# Designing a nanobody against a phage tail assembly protein

Target, phage tail assembly protein (possibly a single domain of it): MESLLDSMTITLSRPFIIKGESCDTITIREPKLRDRIMFSNDKSGLEERTATMLARLANLEREDLYALPACDYDQIEAAFNELVKHPKDRHQI

Starting nanobody, numbered sequentially along the chain: DVQLQASGGGSVQAGGSLRLSCVASQNLSRFGLLGWYRQVPGSQRERVALILPFGTIYAGSVEGRFTISRDNAKNSIYLQMNNLKPEDSAVYYCRAVGFRVYWGQGTQVTVSS

All structures and effects on binding described here were computed, not measured.

## Trial 1: V97I

Predicted binding strength for the V97I variant was lower than for the template, the best design so far, which here was the starting nanobody. In CDR3, Val97 had rested against the target's Glu77 and Ala78. Isoleucine adds only one carbon, yet the variant could not be placed reliably on the target. There may have been little spare room against this helix.

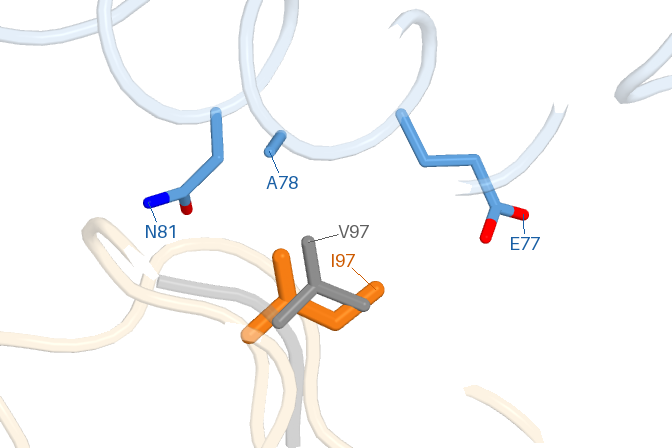
The V97I swap beside target Glu77, Ala78 and Asn81, with the old side chain gray, the new one orange and target residues blue. Each close-up shows one of several predicted models, with close polar atoms joined by dashes; the discussion ignores those that don't recur across predictions.

## Trial 2: I57F

Compared with the template, I57F produced tighter predicted binding. Ile57, in CDR2, had touched the target's Phe39, Leu46 and Arg49, whereas Phe57 lay against Phe39 and Ser40. Binder Leu52 also reached target Phe80, although Arg47 and Phe54 lost some packing. Pairing an aromatic ring with Phe39 probably outweighed those losses. The swap entered the template.

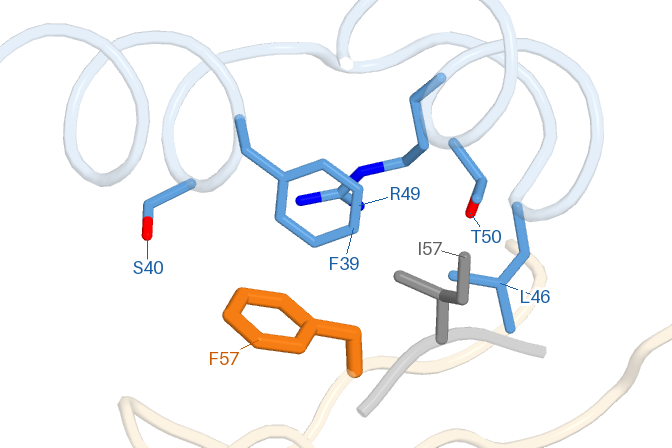
I57F near target Phe39, Ser40, Leu46 and Arg49.

## Trial 3: F54W

The F54W variant was expected to bind more strongly than the template. Phe54, in CDR2, had contacted the target's Arg36 and Phe39. Trp54 retained these and extended to Met53 and Phe80, while binder Arg30 gained a backbone hydrogen bond to target Lys85. The larger indole ring appeared to fill this mostly hydrophobic site more completely. F54W was carried forward alongside I57F.

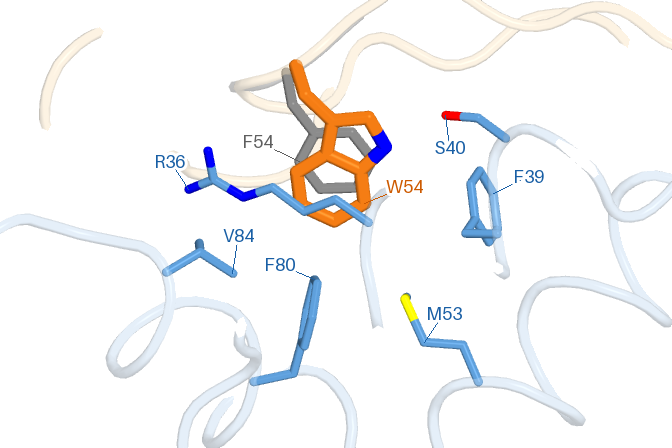
F54W among target Arg36, Phe39, Met53 and Phe80.

## Trial 4: F57V

Bearing F57V, the binder was predicted to hold the target less strongly. Valine gave up the contact with target Ser40 and touched Phe39, Leu46 and Arg49, much as the original isoleucine had. Binder Leu50 also lost its packing against Leu46. A small aliphatic group seemed a poor substitute for the ring, and Phe57 stayed.

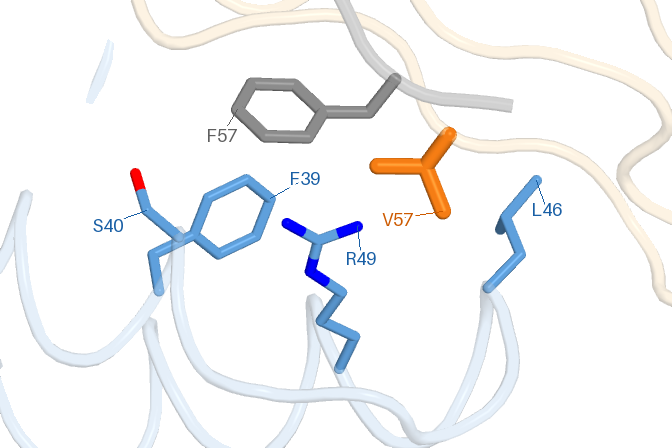
F57V with target Phe39, Ser40, Leu46 and Arg49.

## Trial 5: P53G

The P53G swap led to a decline in predicted binding. Pro53, in CDR2, had leaned on target Val84, but glycine made no lasting contact, and neighboring Leu52 lost touch with target Phe39. Proline supplies both nonpolar surface and backbone rigidity, and either could have mattered. The template kept it.

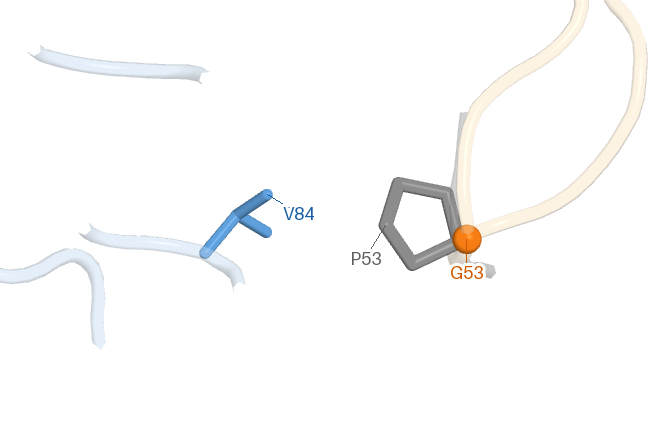
P53G opposite target Val84.

## Trial 6: L52F

In the model, the L52F variant associated with the target less readily than the template did. Leu52, in CDR2, had sat against the target's Phe39 and Phe80. Phenylalanine kept both and added Met53, so the contacts alone did not explain the decline. The rigid ring may have fitted awkwardly, and it was not adopted.

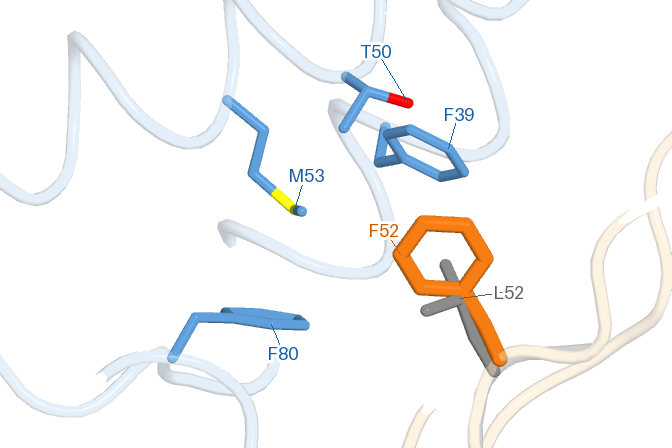
L52F beside target Phe39, Met53 and Phe80.

## Trial 7: F57Q

Computed binding strength for F57Q fell below the template's. Gln57 left target Ser40, touched Phe39 and Leu46, and formed a hydrogen bond with Arg49. That bond apparently could not replace the aromatic packing. Like isoleucine and valine, glutamine reached Leu46 and Arg49 yet fared worse than phenylalanine, which remained.

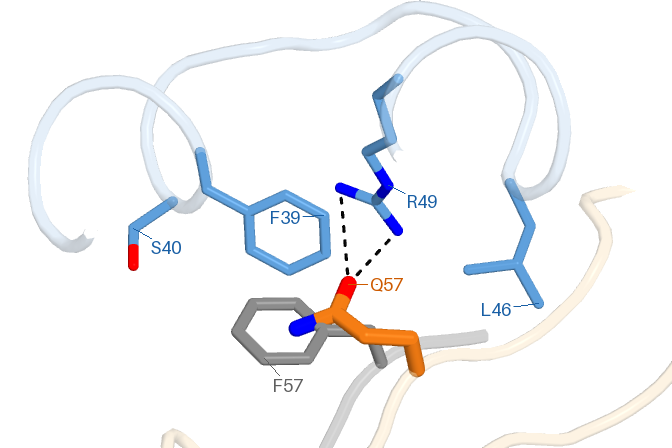
F57Q near target Phe39, Ser40, Leu46 and Arg49.

## Trial 8: W54E

W54E produced far looser predicted binding than the template. Trp54 had nestled among the target's Arg36, Phe39, Met53 and Phe80, but with glutamate no dependable bound arrangement emerged. Although glutamate could in principle pair with Arg36, it removed the ring and introduced charge among hydrophobic side chains, both probably costly. The swap was discarded.

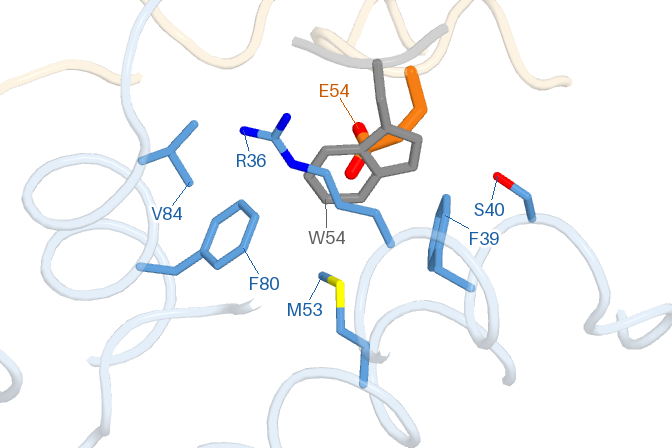
W54E with target Arg36, Phe39, Met53 and Phe80.

## Trial 9: W54Y

For W54Y, binding was expected to be weaker than the template's. Tyr54 still touched target Arg36 and picked up Val84, but lost Phe39, Met53 and Phe80. Aromatic character alone was apparently insufficient: the smaller, hydroxyl-tipped ring did not cover the hydrophobic cluster as tryptophan had. Trp54 was retained.

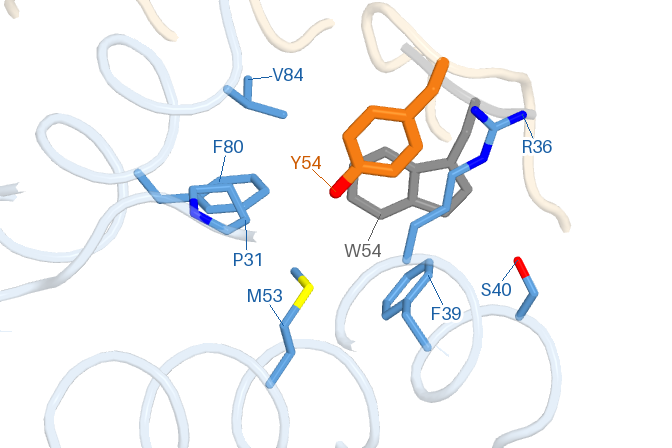
W54Y among target Arg36, Phe39, Met53, Phe80 and Val84.

## Trial 10: G32N

With G32N, the binder was predicted to grip the target much more strongly. Gly32, in CDR1, had offered only a backbone hydrogen bond to target Asn81. Asparagine preserved it and added packing against Val84.

The surrounding hydrogen bonds also shifted. Binder Arg30 switched its backbone bond from target Lys85 to Asn81, Leu33 and Gly98 lost theirs to Asn81, and Arg47 gained a bond to target Thr50. The benefit may have come from both the added packing and this rearrangement. G32N joined the template.

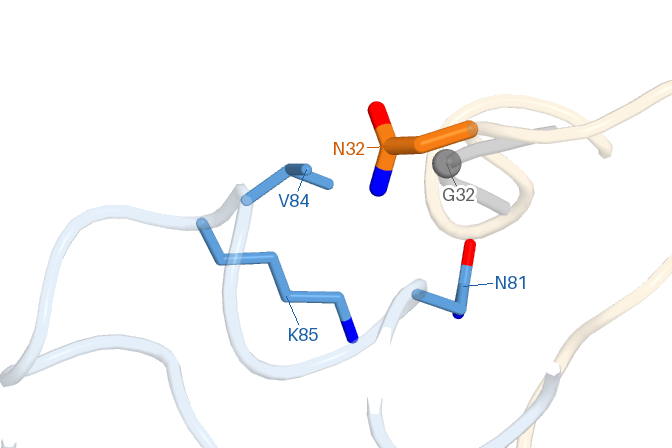
G32N beside target Asn81, Val84 and Lys85.

## Trial 11: A59Y

Swapping in A59Y brought a steep decline in predicted binding. Ala59, in CDR2, only grazed target Leu46, and tyrosine did no more. The contacts offered no explanation for so large an effect. Alanine stayed.

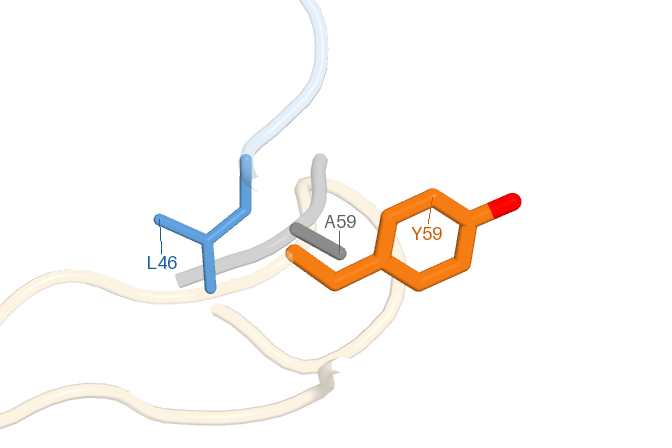
A59Y near target Leu46.

## Trial 12: L50K

The L50K variant was modelled as associating far less readily than the template. Like leucine, lysine at this CDR2 position touched target Leu46, and it added a salt bridge with Glu77. However, binder Arg47 lost its own salt bridge to Glu77 and its hydrogen bond to Thr50. The new charge may have competed with Arg47 while being costly to bury. Leu50 was kept.

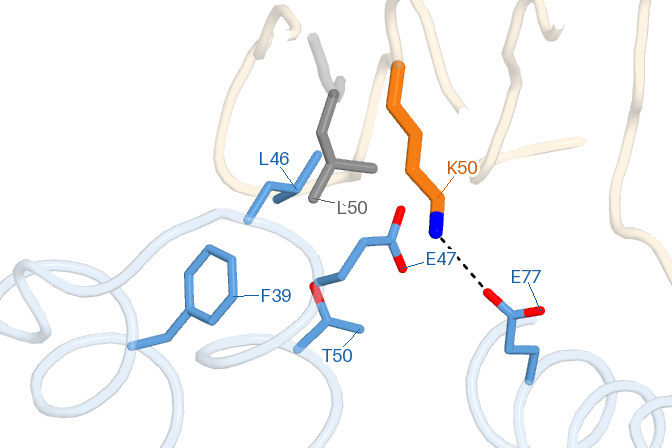
L50K with target Leu46, Thr50 and Glu77.

## Trial 13: L33I

Predicted binding strength for L33I was lower than for the template. Leu33, in CDR1, had packed against target Phe80. Isoleucine touched both Phe80 and Asn81, but binder Leu52 lost its Phe80 contact. Branching closer to the backbone may have disturbed their shared packing, and the swap was dropped.

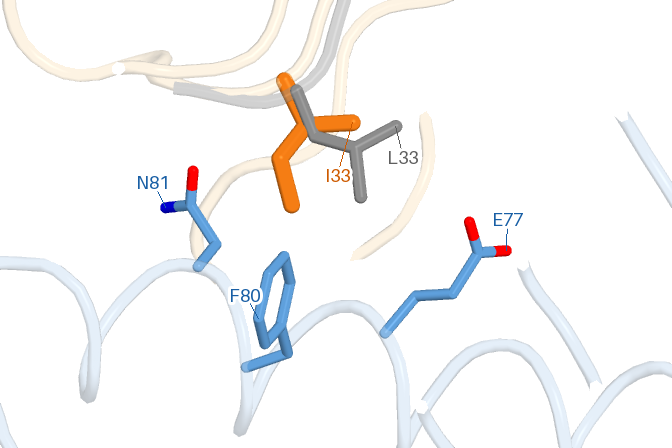
L33I beside target Phe80 and Asn81.

## Trial 14: L33Y

L33Y gave looser computed binding than the template. Tyr33 maintained the contact with target Phe80 and added both packing and a hydrogen bond with Glu77. These gains left the decline unexplained, though together with L33I the result suggested a preference for leucine's shape. Leu33 remained.

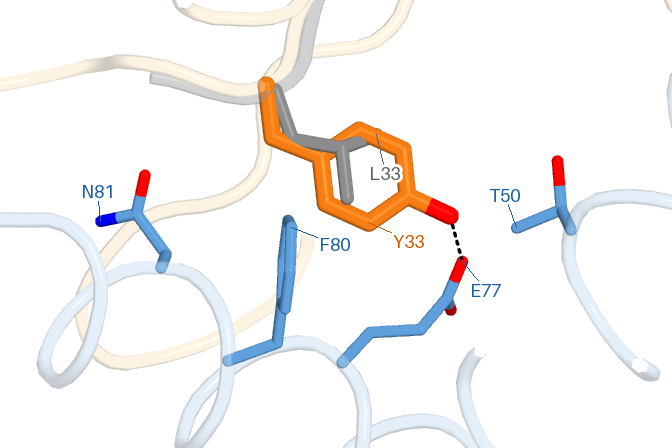
L33Y near target Glu77, Phe80 and Asn81.

## Trial 15: R30H

The R30H variant was expected to bind more strongly than the template. Both arginine and histidine at this CDR1 position made a backbone hydrogen bond to target Asn81. Elsewhere, binder Asn32 gained a further hydrogen bond to Asn81, and Gly98 formed a backbone bond to it as Val97 lost one. The benefit was therefore probably indirect, through a better seating of the loops around Asn81. R30H entered the template.

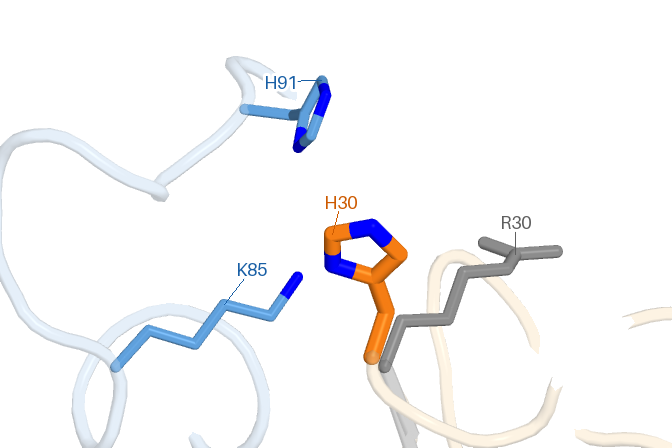
R30H near target Lys85 and His91.

## Trial 16: L52I

Carrying L52I, the binder was predicted to attach less strongly. Ile52 held on to target Phe39 but no longer reached Phe80, and binder Asn32 lost its newly gained hydrogen bond to Asn81. Isoleucine matches leucine in size, so shape was the likely cause. Leucine stayed.

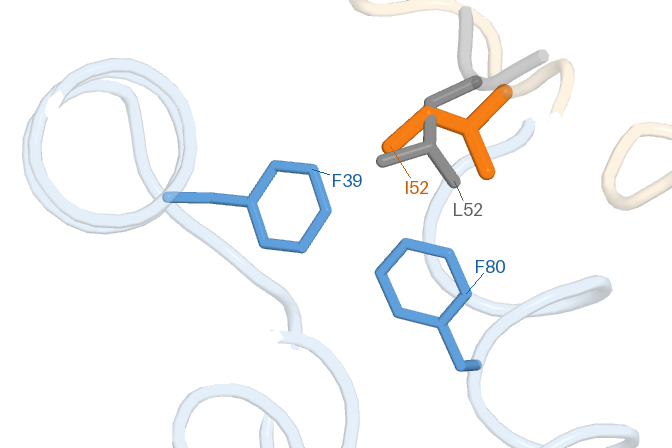
L52I with target Phe39 and Phe80.

## Trial 17: W54F

The reverse swap W54F caused a decline in predicted binding. Phe54 touched the target's Arg36 and Phe39 but gave up Met53 and Phe80. This mirrored trial 3 and suggested that tryptophan's reach still mattered after the CDR1 changes. The template kept Trp54.

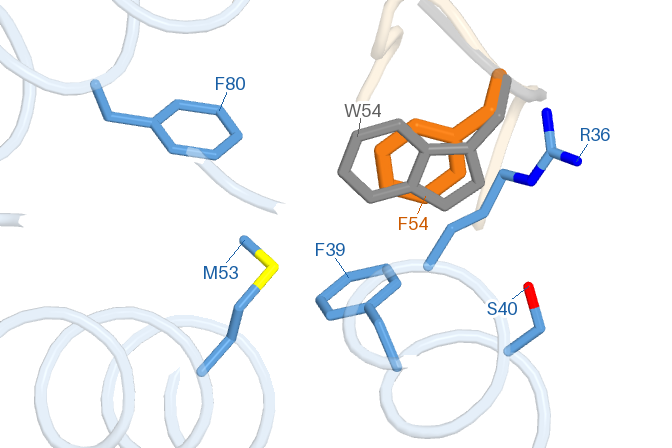
W54F among target Arg36, Phe39, Met53 and Phe80.

## Trial 18: L52M

In the prediction, the L52M variant associated less readily than the template. Methionine contacted the target's Phe39 and Phe80 just as leucine had, so lost contacts did not account for the result. With phenylalanine and isoleucine also faring worse, leucine's particular fit seemed to count for more than hydrophobicity alone. Leu52 was retained.

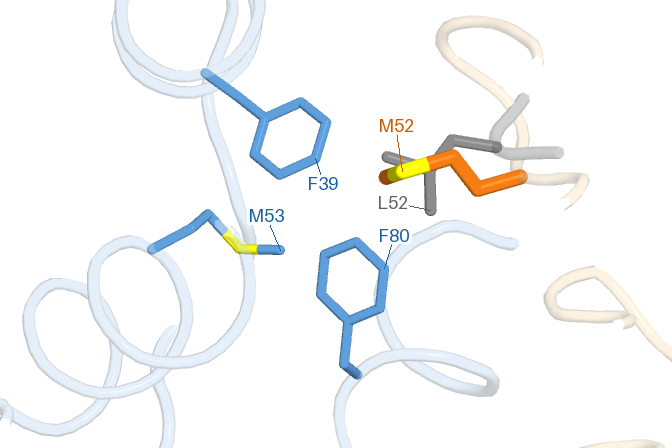
L52M beside target Phe39, Met53 and Phe80.

## The resulting design

The best design combined R30H, G32N, F54W and I57F. Its interface was modelled with confidence, and its predicted binding was far stronger than the starting nanobody's.

Final sequence: DVQLQASGGGSVQAGGSLRLSCVASQNLSHFNLLGWYRQVPGSQRERVALILPWGTFYAGSVEGRFTISRDNAKNSIYLQMNNLKPEDSAVYYCRAVGFRVYWGQGTQVTVSS

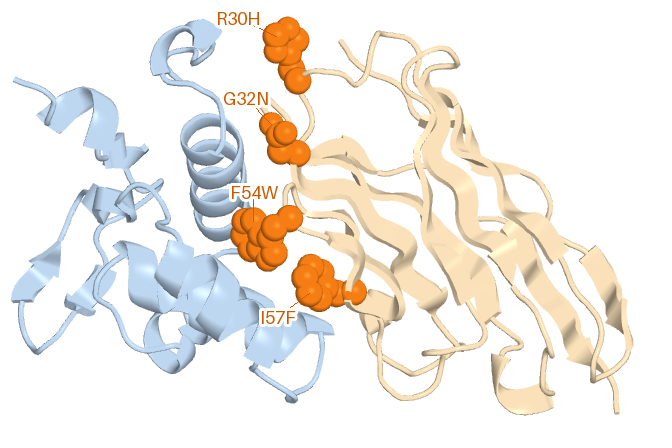
The whole final complex, with the target pale blue, the binder pale orange and the side chains changed by R30H, G32N, F54W and I57F as orange spheres.

## What this target wants from a binder

The predictions favored a closely fitted hydrophobic surface against the target's Phe39, Met53 and Phe80. On the binder, this meant tryptophan at 54 to span that cluster, phenylalanine at 57 beside Phe39, and leucines at 33 and 52 against Phe80. Leu50 covered target Leu46, and Pro53 met Val84.

Around target Asn81, the predictions favored asparagine at binder position 32, providing hydrogen bonds and packing on Val84, with histidine at 30. Binder Arg47 and Arg95 formed salt bridges to the acidic patch of Glu47, Asp74 and Glu77, although neither arginine was varied.

The changes most strongly disfavored were glutamate at 54, lysine at 50 and tyrosine at 59. The predictions also argued against smaller rings at 54, the nonaromatic residues tried at 57, glycine at 53, and even conservative swaps at 33, 52 and 97. An extra contact, hydrogen bond or salt bridge was not enough by itself to improve predicted binding.